Q: The target is the IgGFc-binding protein N-terminal domain-containing protein from Pleosporales, possibly just one domain of it.

Target sequence: MPTTYTISVKNNSGMDHDYFLFVEAPVVSAGAKVHQTVYINSPRVDDRSGSATFTFCADHYGICGSSQNRLGHRVVVVTSDSEPVQINQGATAPGSHLLINGGLNPDGSGRPLEFLESAKKTDCGQAGAFQIDCTKLRSIDRYNLFIGLGAQDPEDSSNIVPIAVVEASPTSQTFFHPRATYYIAWGSFQPGQIIEPEMIARPARIDFTGKNSFSATVLHNVDGTWSVT

Starting minibinder: SEREREQREGQEKLNRVIRRLRQIREISDLKRFVNKHMNEFFRSVDRLEREGDEETRDFFERLLLELIRESGIQLNRLRQQ

Computed backbone of the complex, before any changes:
């Protein structure tokens, strides 16, 4: 049974806020620039009387997909294909190795990126990671193609929301080392939207690593600080 | 306005395409259906770019991304059957 986490946010900041949850950027091989995306947002939360609860599963998914624009703050990324992945924890717990092919039909028309089911393996070469390989990619300028890490939408397990993405590079091998640290911030954003840390308000940091608790309460204080319990 | 009408018609077309997409029971049929309609929207984006209508082009690009997202969701639903 997958581990379920709960983060409750109470608003005592002096203003009504929209809140959102995002995940600490995975470590990614080869110096690729990682773009974090919003995982879950909240409805507007009233000052003093309001709260929001984020309940989610920590399962990992490899994703590929597209964006309207080159990656940057507030750019929306969508998942075209996803696969559940395992993280390499040694010979008895091998890591997933996925392959992407696609981008264009022979006539030059575009098609969504997808993982090749017949090429899926469990021989990821780096501890603590899963792996996505790209072969030849076509239409990259047309679709702004991306690979990354995703997670289940708590409201629909078939919807795999982007968590972090990097540009899809032709003929590449990319290793993703997921992290288990979560952040809460305020602002009006939607799931799958890229956020840059310097462009958002200072977030609350929630780290469940090595703890016996799967829940946290986050208080947004009147001075703009956060109290995490 | 003409811009508003074109955007409304594009949205209505997307809504119909998504309803049909959700009824598809075979992965290969889903991929063919999505590929066809994605390219129809993409041709509209190309035309609007050539005409210099950036607002409507951006609107249709968002419709295209929504189609791609919905395709991914339906693909996962079929895999879970």
């Amino acid at each position: 049974m997958p581990t379920t986490y709960t983060i409750s946010v109470k608003n005592n900041s002096g203003m009504d806020h929209d809140y959102f949850l995002f995940v600490e950027a995975p470590v990614v091989s080869a110096g690729a620039k990682v773009h974090q995306t919003v995982y879950i947002n909240s409805p507007r939360v009233d000052d003093r009387s309001g709260s929001a609860t984020f309940t989610f599963c920590a399962d990992h998914y490899g994703i590929c997909g597209s964006s309207q624009n080159r990656l940057g703050h507030r750019v929306v990324v969508v998942t075209s294909d996803s696969e559940p992945v395992q993280i390499n924890q040694g010979a008895t717990a091998p890591g997933s190795h996925l392959l992407i092919n696609g981008g264009l039909n022979p006539d030059g028309s575009g098609r969504p990126l997808e993982f090749l089911e017949s090429a899926k393996k469990t021989d990821c070469g780096q501890a603590g990671a899963f792996q996505i390989d790209c072969t030849k990619l076509r239409s990259i300028d047309r679709y702004n193609l991306f690979i990354g890490l995703g997670a289940q939408d708590p409201e629909d397990s078939s919807n795999i929301v982007p968590i972090a993405v990097v540009e899809a590079s032709p003929t590449s091998q990319t290793f993703f080392h997921p992290r288990a640290t979560y952040y809460i911030a305020w602002g009006s954003f939607q799931p799958g939207q890229i956020i840059e840390p310097e462009m958002i308000a200072r977030p609350a940091r929630i780290d469940f690593t090595g703890k016996n608790s799967f829940s946290a309460t986050v208080l947004h204080n009147v001075d703009g600080t956060w109290s995490v319990t | 306005s003409e811009r508003e009408r074109e955007q409304r018609e594009g949205q209505e077309k997307l809504n119909r395409v998504i309803r049909r997409l959700r009824q598809i029971r075979e992965i290969s049929d889903l991929k063919r259906f999505v590929n066809k309609h994605m390219n129809e929207f993409f041709r509209s984006v190309d035309r609007l770019e050539r005409e210099g209508d950036e607002e409507t082009r951006d609107f249709f690009e968002r419709l295209l991304l929504e189609l791609i997202r919905e395709s991914g969701i339906q693909l996962n639903r079929l895999r879970q059957q």

A: Every structure here is modeled, and every statement about binding is a prediction from the modeled interface rather than a measurement.

Q: The first trial makes p.Gln23Arg in the binder's helix 1 and p.Asn35Ser in helix 2. What happens?

A: It scores far below the starting design, its parent, and has no reliable pose. Gln23 has no steady target contact, whereas Asn35 hydrogen-bonds to target Asn105. Serine may be too short to reach, but neither change is tested alone.

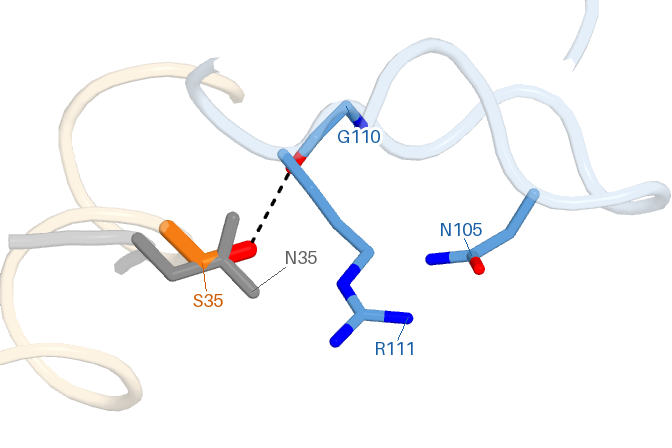
The change p.Asn35Ser, with the old side chain gray, the new one orange, and target Asn105, Gly110 and Arg111 blue. Dashes in these pictures mark polar contacts in a single prediction; the text counts only contacts that most of the models share.

Q: What about p.Lys31Glu with p.Asp46Leu, both in helix 2?

A: Predicted binding is far worse, and the placement is uncertain. In the parent, Lys31 forms a salt bridge with target Glu114, and Asp46 with target Arg142. Glutamate would bring like charges together, while leucine has no charge to pair.

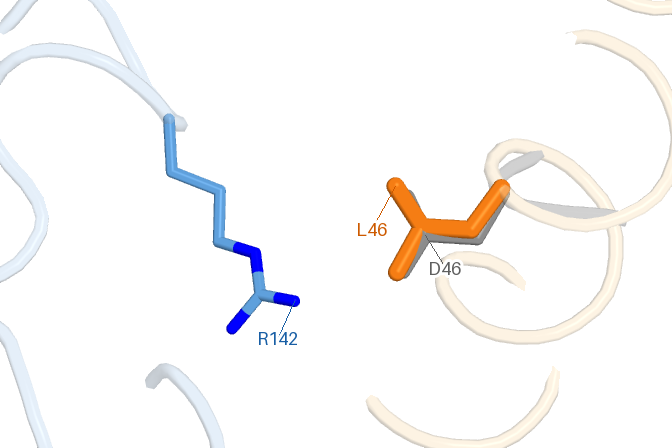
The change p.Asp46Leu, overlaid on the parent's pose, beside target Arg142.

Q: And p.Ile68Ser in helix 3?

A: This variant is expected to be a much weaker binder, with no dependable pose. Ile68 rests against Val78 and Ser80 on a target strand. Small, polar serine probably leaves that surface poorly covered.

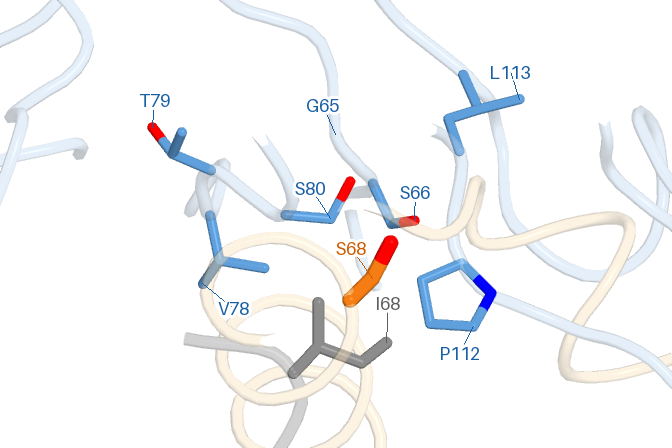
The change p.Ile68Ser, overlaid on the parent's pose, near target Val78, Ser80 and Pro112.

Q: How does p.Asn35His with p.Arg77Ile fare?

A: It scores far below the parent and does not dock convincingly. Histidine may not reproduce Asn35's hydrogen bond to target Asn105, and isoleucine cannot replace the salt bridge from Arg77, in helix 3, to target Asp156. Either could be responsible.

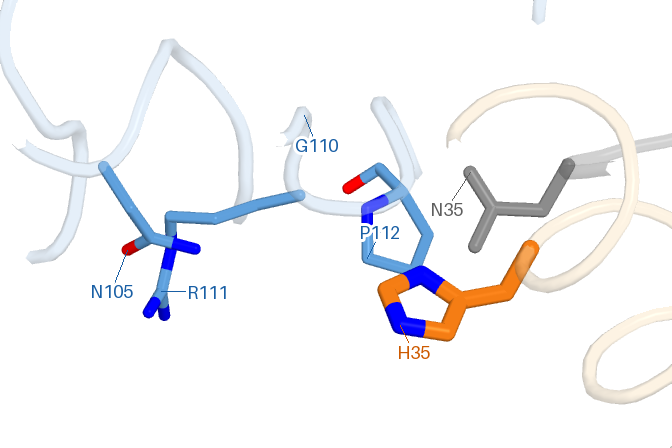
The change p.Asn35His near target Asn105, Gly110 and Arg111.

Q: What does p.Gly72Ser do in helix 3?

A: It is predicted to bind far better and becomes the parent. Gly72 only grazes target Thr79, Ser80 and Ser158. Serine hydrogen-bonds to the Thr79 backbone and sits against Ser80, so a small hydroxyl side chain seems to suit this gap. Binder Asp58 also gains a backbone hydrogen bond with target Gln68.

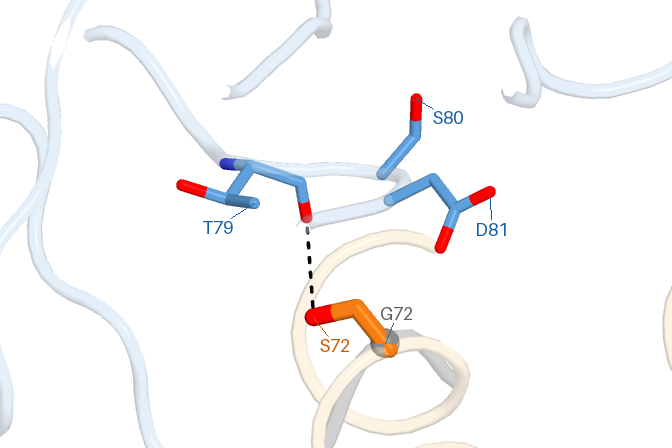
The change p.Gly72Ser beside target Thr79, Ser80 and Asp81.

Q: With Ser72 in place, what comes of p.Leu64Tyr in helix 3?

A: It scores about level with the parent, which stays. Leu64 lies against target Tyr143, while tyrosine merely brushes target Ser66. Binder Val45, Asp46 and Glu49 lose their contacts with target Arg142, and binder Ile68 gains one with target Pro112. The Arg142 contacts may therefore be dispensable, or their loss offset.

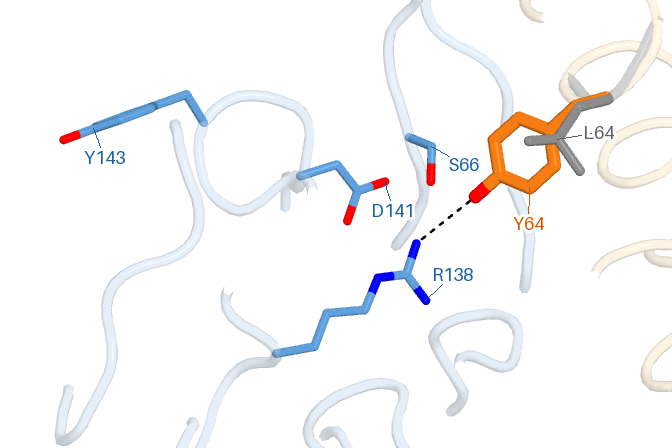
The change p.Leu64Tyr near target Ser66, Asp141 and Tyr143.

Q: What about p.Asn39Asp in helix 2 with p.Asn76Gln in helix 3?

A: A much weaker binder is expected, and no clear pose emerges. Asn39 hydrogen-bonds to the backbone of target Gly110, and Asn76 to target Ser82 and the Ser158 backbone. Aspartate gives up the amide's hydrogen-bond donor and glutamine lengthens the reach, so either could spoil the geometry.

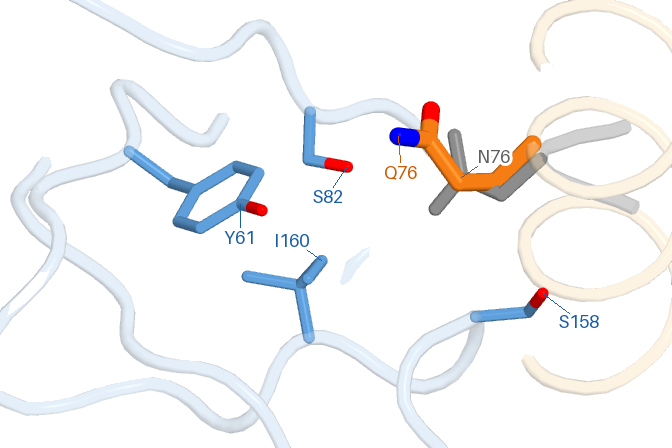
The change p.Asn76Gln near target Ser82, Ser158 and Ile160.

Q: And p.Arg77Pro?

A: It scores far below the parent, with its position unresolved. Proline cannot make Arg77's salt bridge to target Asp156 and may also distort helix 3. Losing the charge is common to this change and the earlier isoleucine.

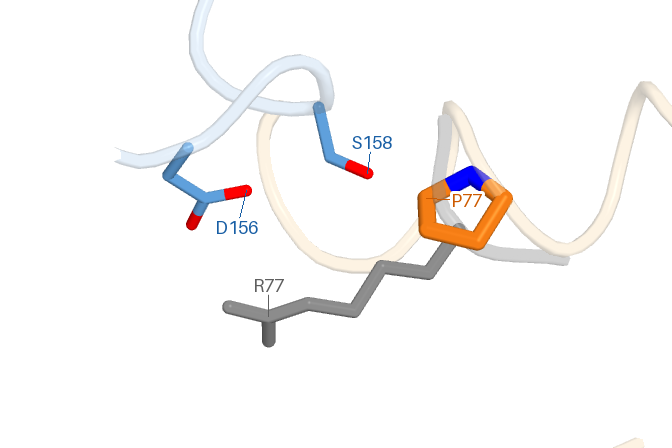
The change p.Arg77Pro, overlaid on the parent's pose, near target Asp156 and Ser158.

Q: How does p.Val45Ile in helix 2 do with p.Ile68Trp?

A: The pair is predicted to bind far worse. Val45 leans on target Arg142, but isoleucine only skims it and Tyr143. Trp68 meets target Pro112 and Tyr143 instead of Val78 and Ser80. Binder Asn39, Phe42 and Leu65 lose contacts with target Gly110, Tyr143 and Ser66, respectively. The bulky ring may unseat the helices, though its effect is not isolated.

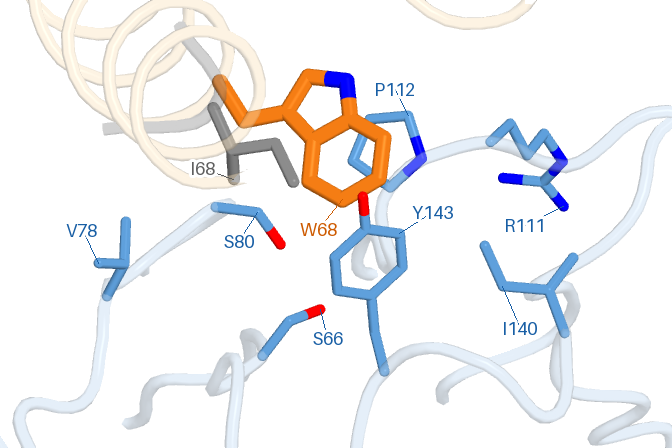
The change p.Ile68Trp among target Val78, Ser80, Pro112 and Tyr143.

Q: What follows from p.Leu64Phe with p.Ile73Leu, both in helix 3?

A: The variant scores far below the parent. Phe64 still meets target Tyr143, while position 73 keeps target Asn159 but loses Ser158. Binder Ser72 loses its hydrogen bond, and Asp46 and Arg77 their salt bridges. New contacts from binder Ile68 to target Pro112 and binder Gln80 to the target Ser157 backbone apparently cannot compensate. Even conservative changes may shift a helix.

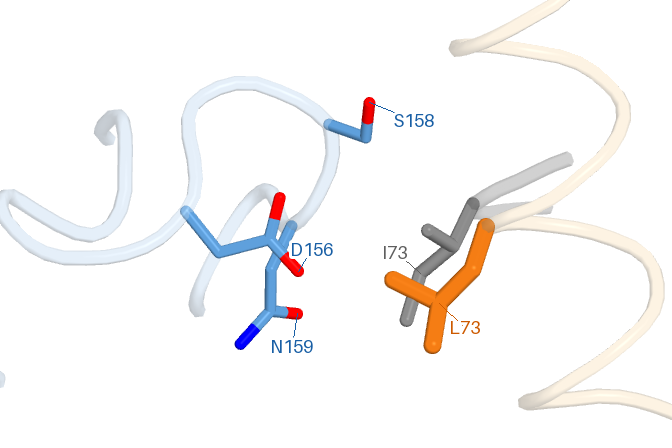
The change p.Ile73Leu near target Asp156, Ser158 and Asn159.

Q: And p.Met38Ser in helix 2 with p.Ser72Arg?

A: Binding is predicted to be far worse, without a trustworthy pose. Met38 covers the target loop of Gly110, Arg111 and Pro112, which serine is probably too small to do. Arginine may also crowd the spot where Ser72 meets target Thr79 and Ser80.

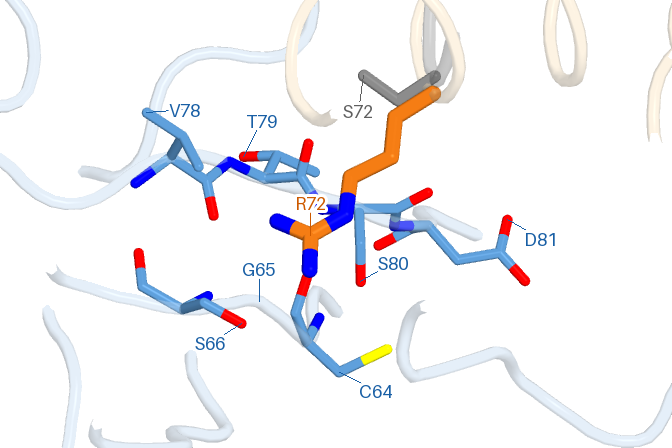
The change p.Ser72Arg, overlaid on the parent's pose, near target Val78, Thr79 and Ser80.

Q: What about p.Phe42His with p.Glu49Leu, both in helix 2?

A: Predicted binding is essentially unchanged, so the parent stays. Histidine keeps Phe42's packing against target Arg142 and Tyr143 and adds a hydrogen bond to Tyr143. Leu49 gives up Glu49's salt bridge to Arg142 and has no steady contact. The effects may cancel, or both may be small.

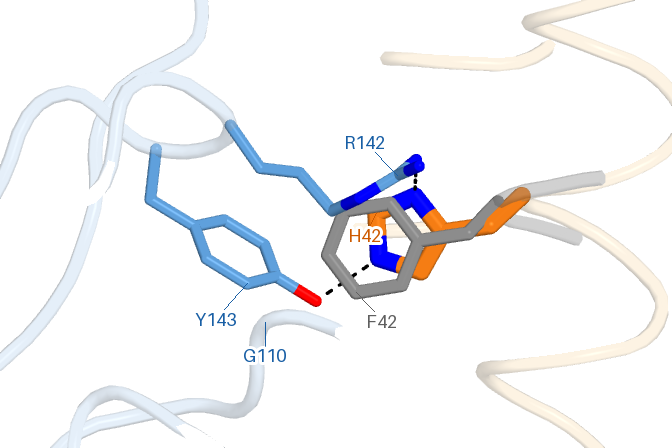
The change p.Phe42His beside target Gly110, Arg142 and Tyr143.

Q: How do p.Leu75Phe and p.Arg77Leu fare together in helix 3?

A: They score far below the parent, leaving the pose in doubt. Leu75 has only a glancing contact with target Asp81, while Arg77 pairs with target Asp156. Losing that charge fits the other changes at position 77, although the larger Phe75 could contribute.

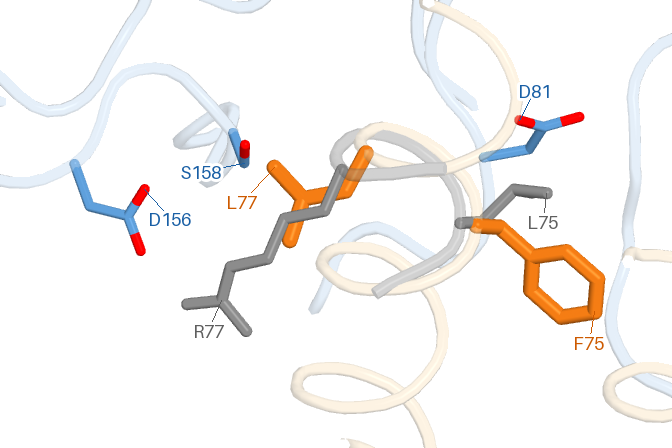
The changes p.Arg77Leu and p.Leu75Phe, overlaid on the parent's pose, near target Asp81, Asp156 and Ser158.

Q: What comes of p.Phe42Met with p.Glu61Ser, the latter in helix 3?

A: This design is expected to be a stronger binder and becomes the parent. Met42 lies against target Gly110 instead of Arg142 and Tyr143. Ser61 still touches target Gln68 but lacks Glu61's hydrogen bond, and binder Val45 loses Arg142. These contacts do not explain the gain, and neither change can be credited alone.

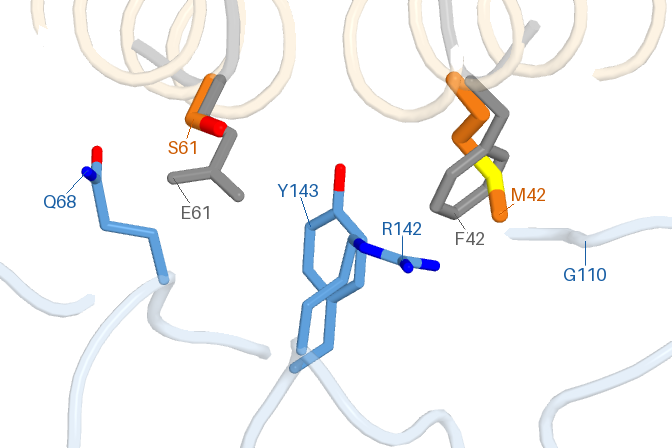
The changes p.Phe42Met and p.Glu61Ser with target Gln68, Gly110, Arg142 and Tyr143.

Q: Carrying Met42, Ser61 and Ser72 forward, what about p.Met38Trp with p.Arg69Val?

A: It is predicted to bind far worse and finds no convincing placement. Rigid tryptophan may fit the target's Gly110 to Pro112 loop less well than flexible Met38. In helix 3, valine may fall short of target Val78, which the long Arg69 side chain reaches.

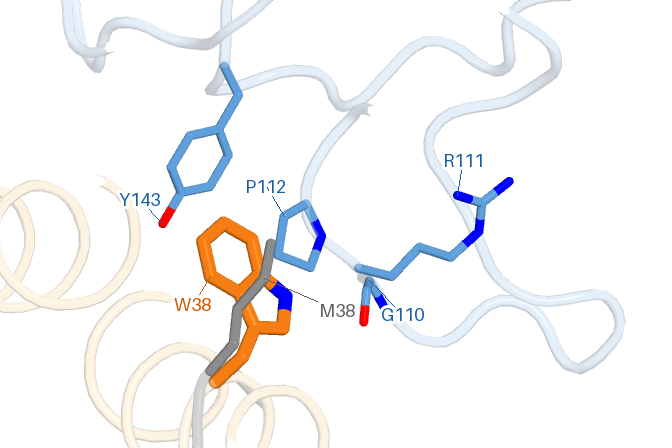
The change p.Met38Trp, overlaid on the parent's pose, near target Gly110, Arg111 and Pro112.

Q: And p.Ile68Arg with p.Gln80Met, both in helix 3?

A: The pair scores below the parent. Arg68 keeps target Val78 and hydrogen-bonds to Ser66 but loses Ser80. Met80 trades Gln80's hydrogen bond to target Ser158 for faint contact with Ser157 and Ser158. Binder Asp46 gains a hydrogen bond to target Tyr143, and binder Arg57 and Leu64 reach target Gln68. However, Met38 comes off its target loop, which may outweigh those gains.

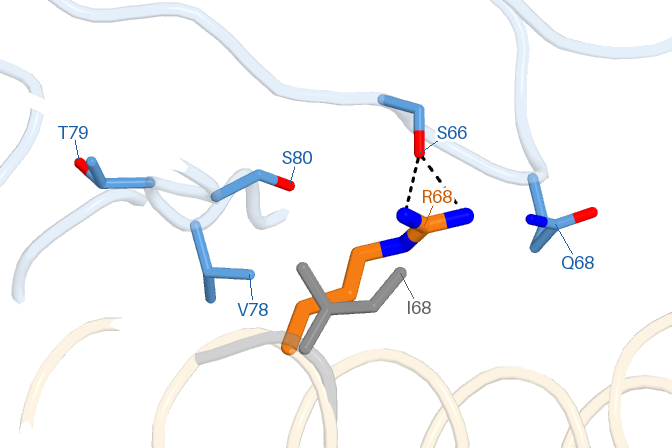
The change p.Ile68Arg near target Ser66, Val78 and Ser80.

Q: What does p.Met42Tyr do?

A: It scores about the same as the parent, which is kept. Tyrosine leaves target Gly110 and lies against Arg142 and Tyr143, as phenylalanine does. Position 42 appears to accept either arrangement.

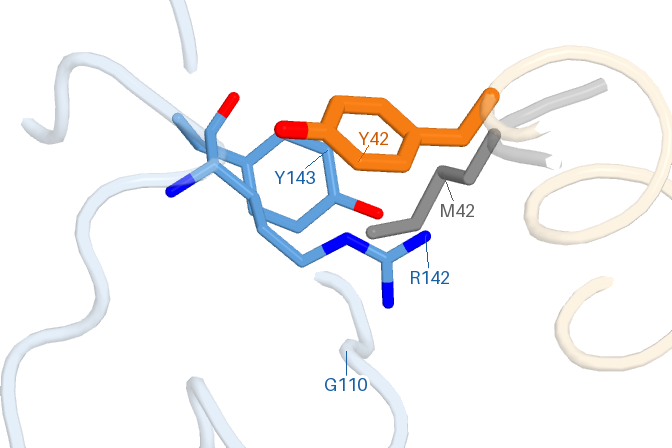
The change p.Met42Tyr beside target Gly110, Arg142 and Tyr143.

Q: Which design is best overall?

A: The one carrying p.Phe42Met, p.Glu61Ser and p.Gly72Ser. It is predicted to bind far better than the starting design, with a confidently modeled interface.

Final sequence: SEREREQREGQEKLNRVIRRLRQIREISDLKRFVNKHMNEFMRSVDRLEREGDEETRDFFSRLLLELIRESSIQLNRLRQQ

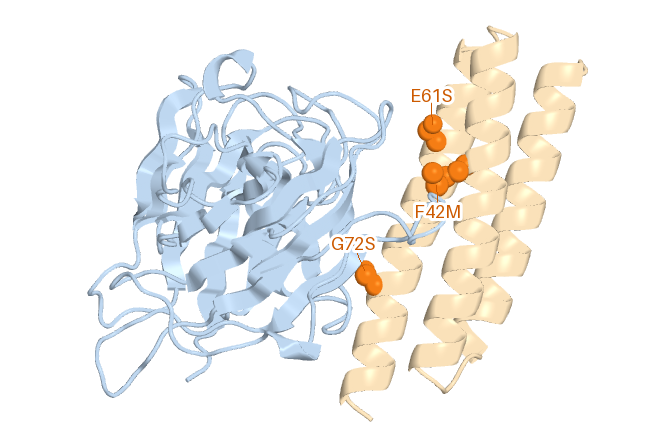
The final complex, with the target pale blue, the binder pale orange, and side chains that differ from the start as orange spheres.

Q: What does this target want from a binder?

A: The predictions favor helix 3 lying along the target's strands, with medium-sized hydrophobic Leu65 and Ile68 against target Val78, and a small hydroxyl at position 72 reaching the target Thr79 backbone. Further along, binder Ile73, Asn76 and Gln80 meet target Ser158, while positive Arg77 pairs with target Asp156, and Arg79 with target Asp81 and Glu83. Leu65 and Arg79 are never varied.

On helix 2, they favor flexible Met38 over the target's Gly110 to Pro112 loop, amides at positions 35 and 39, and positive Lys31 facing target Glu114, though this evidence comes from paired changes. Position 42 tolerates methionine or an aromatic ring, and the salt bridges to target Arg142 appear less essential.

The predictions argue against tiny, bulky or charged residues at position 68, crowding position 72, resizing Met38, and removing the charge at position 77.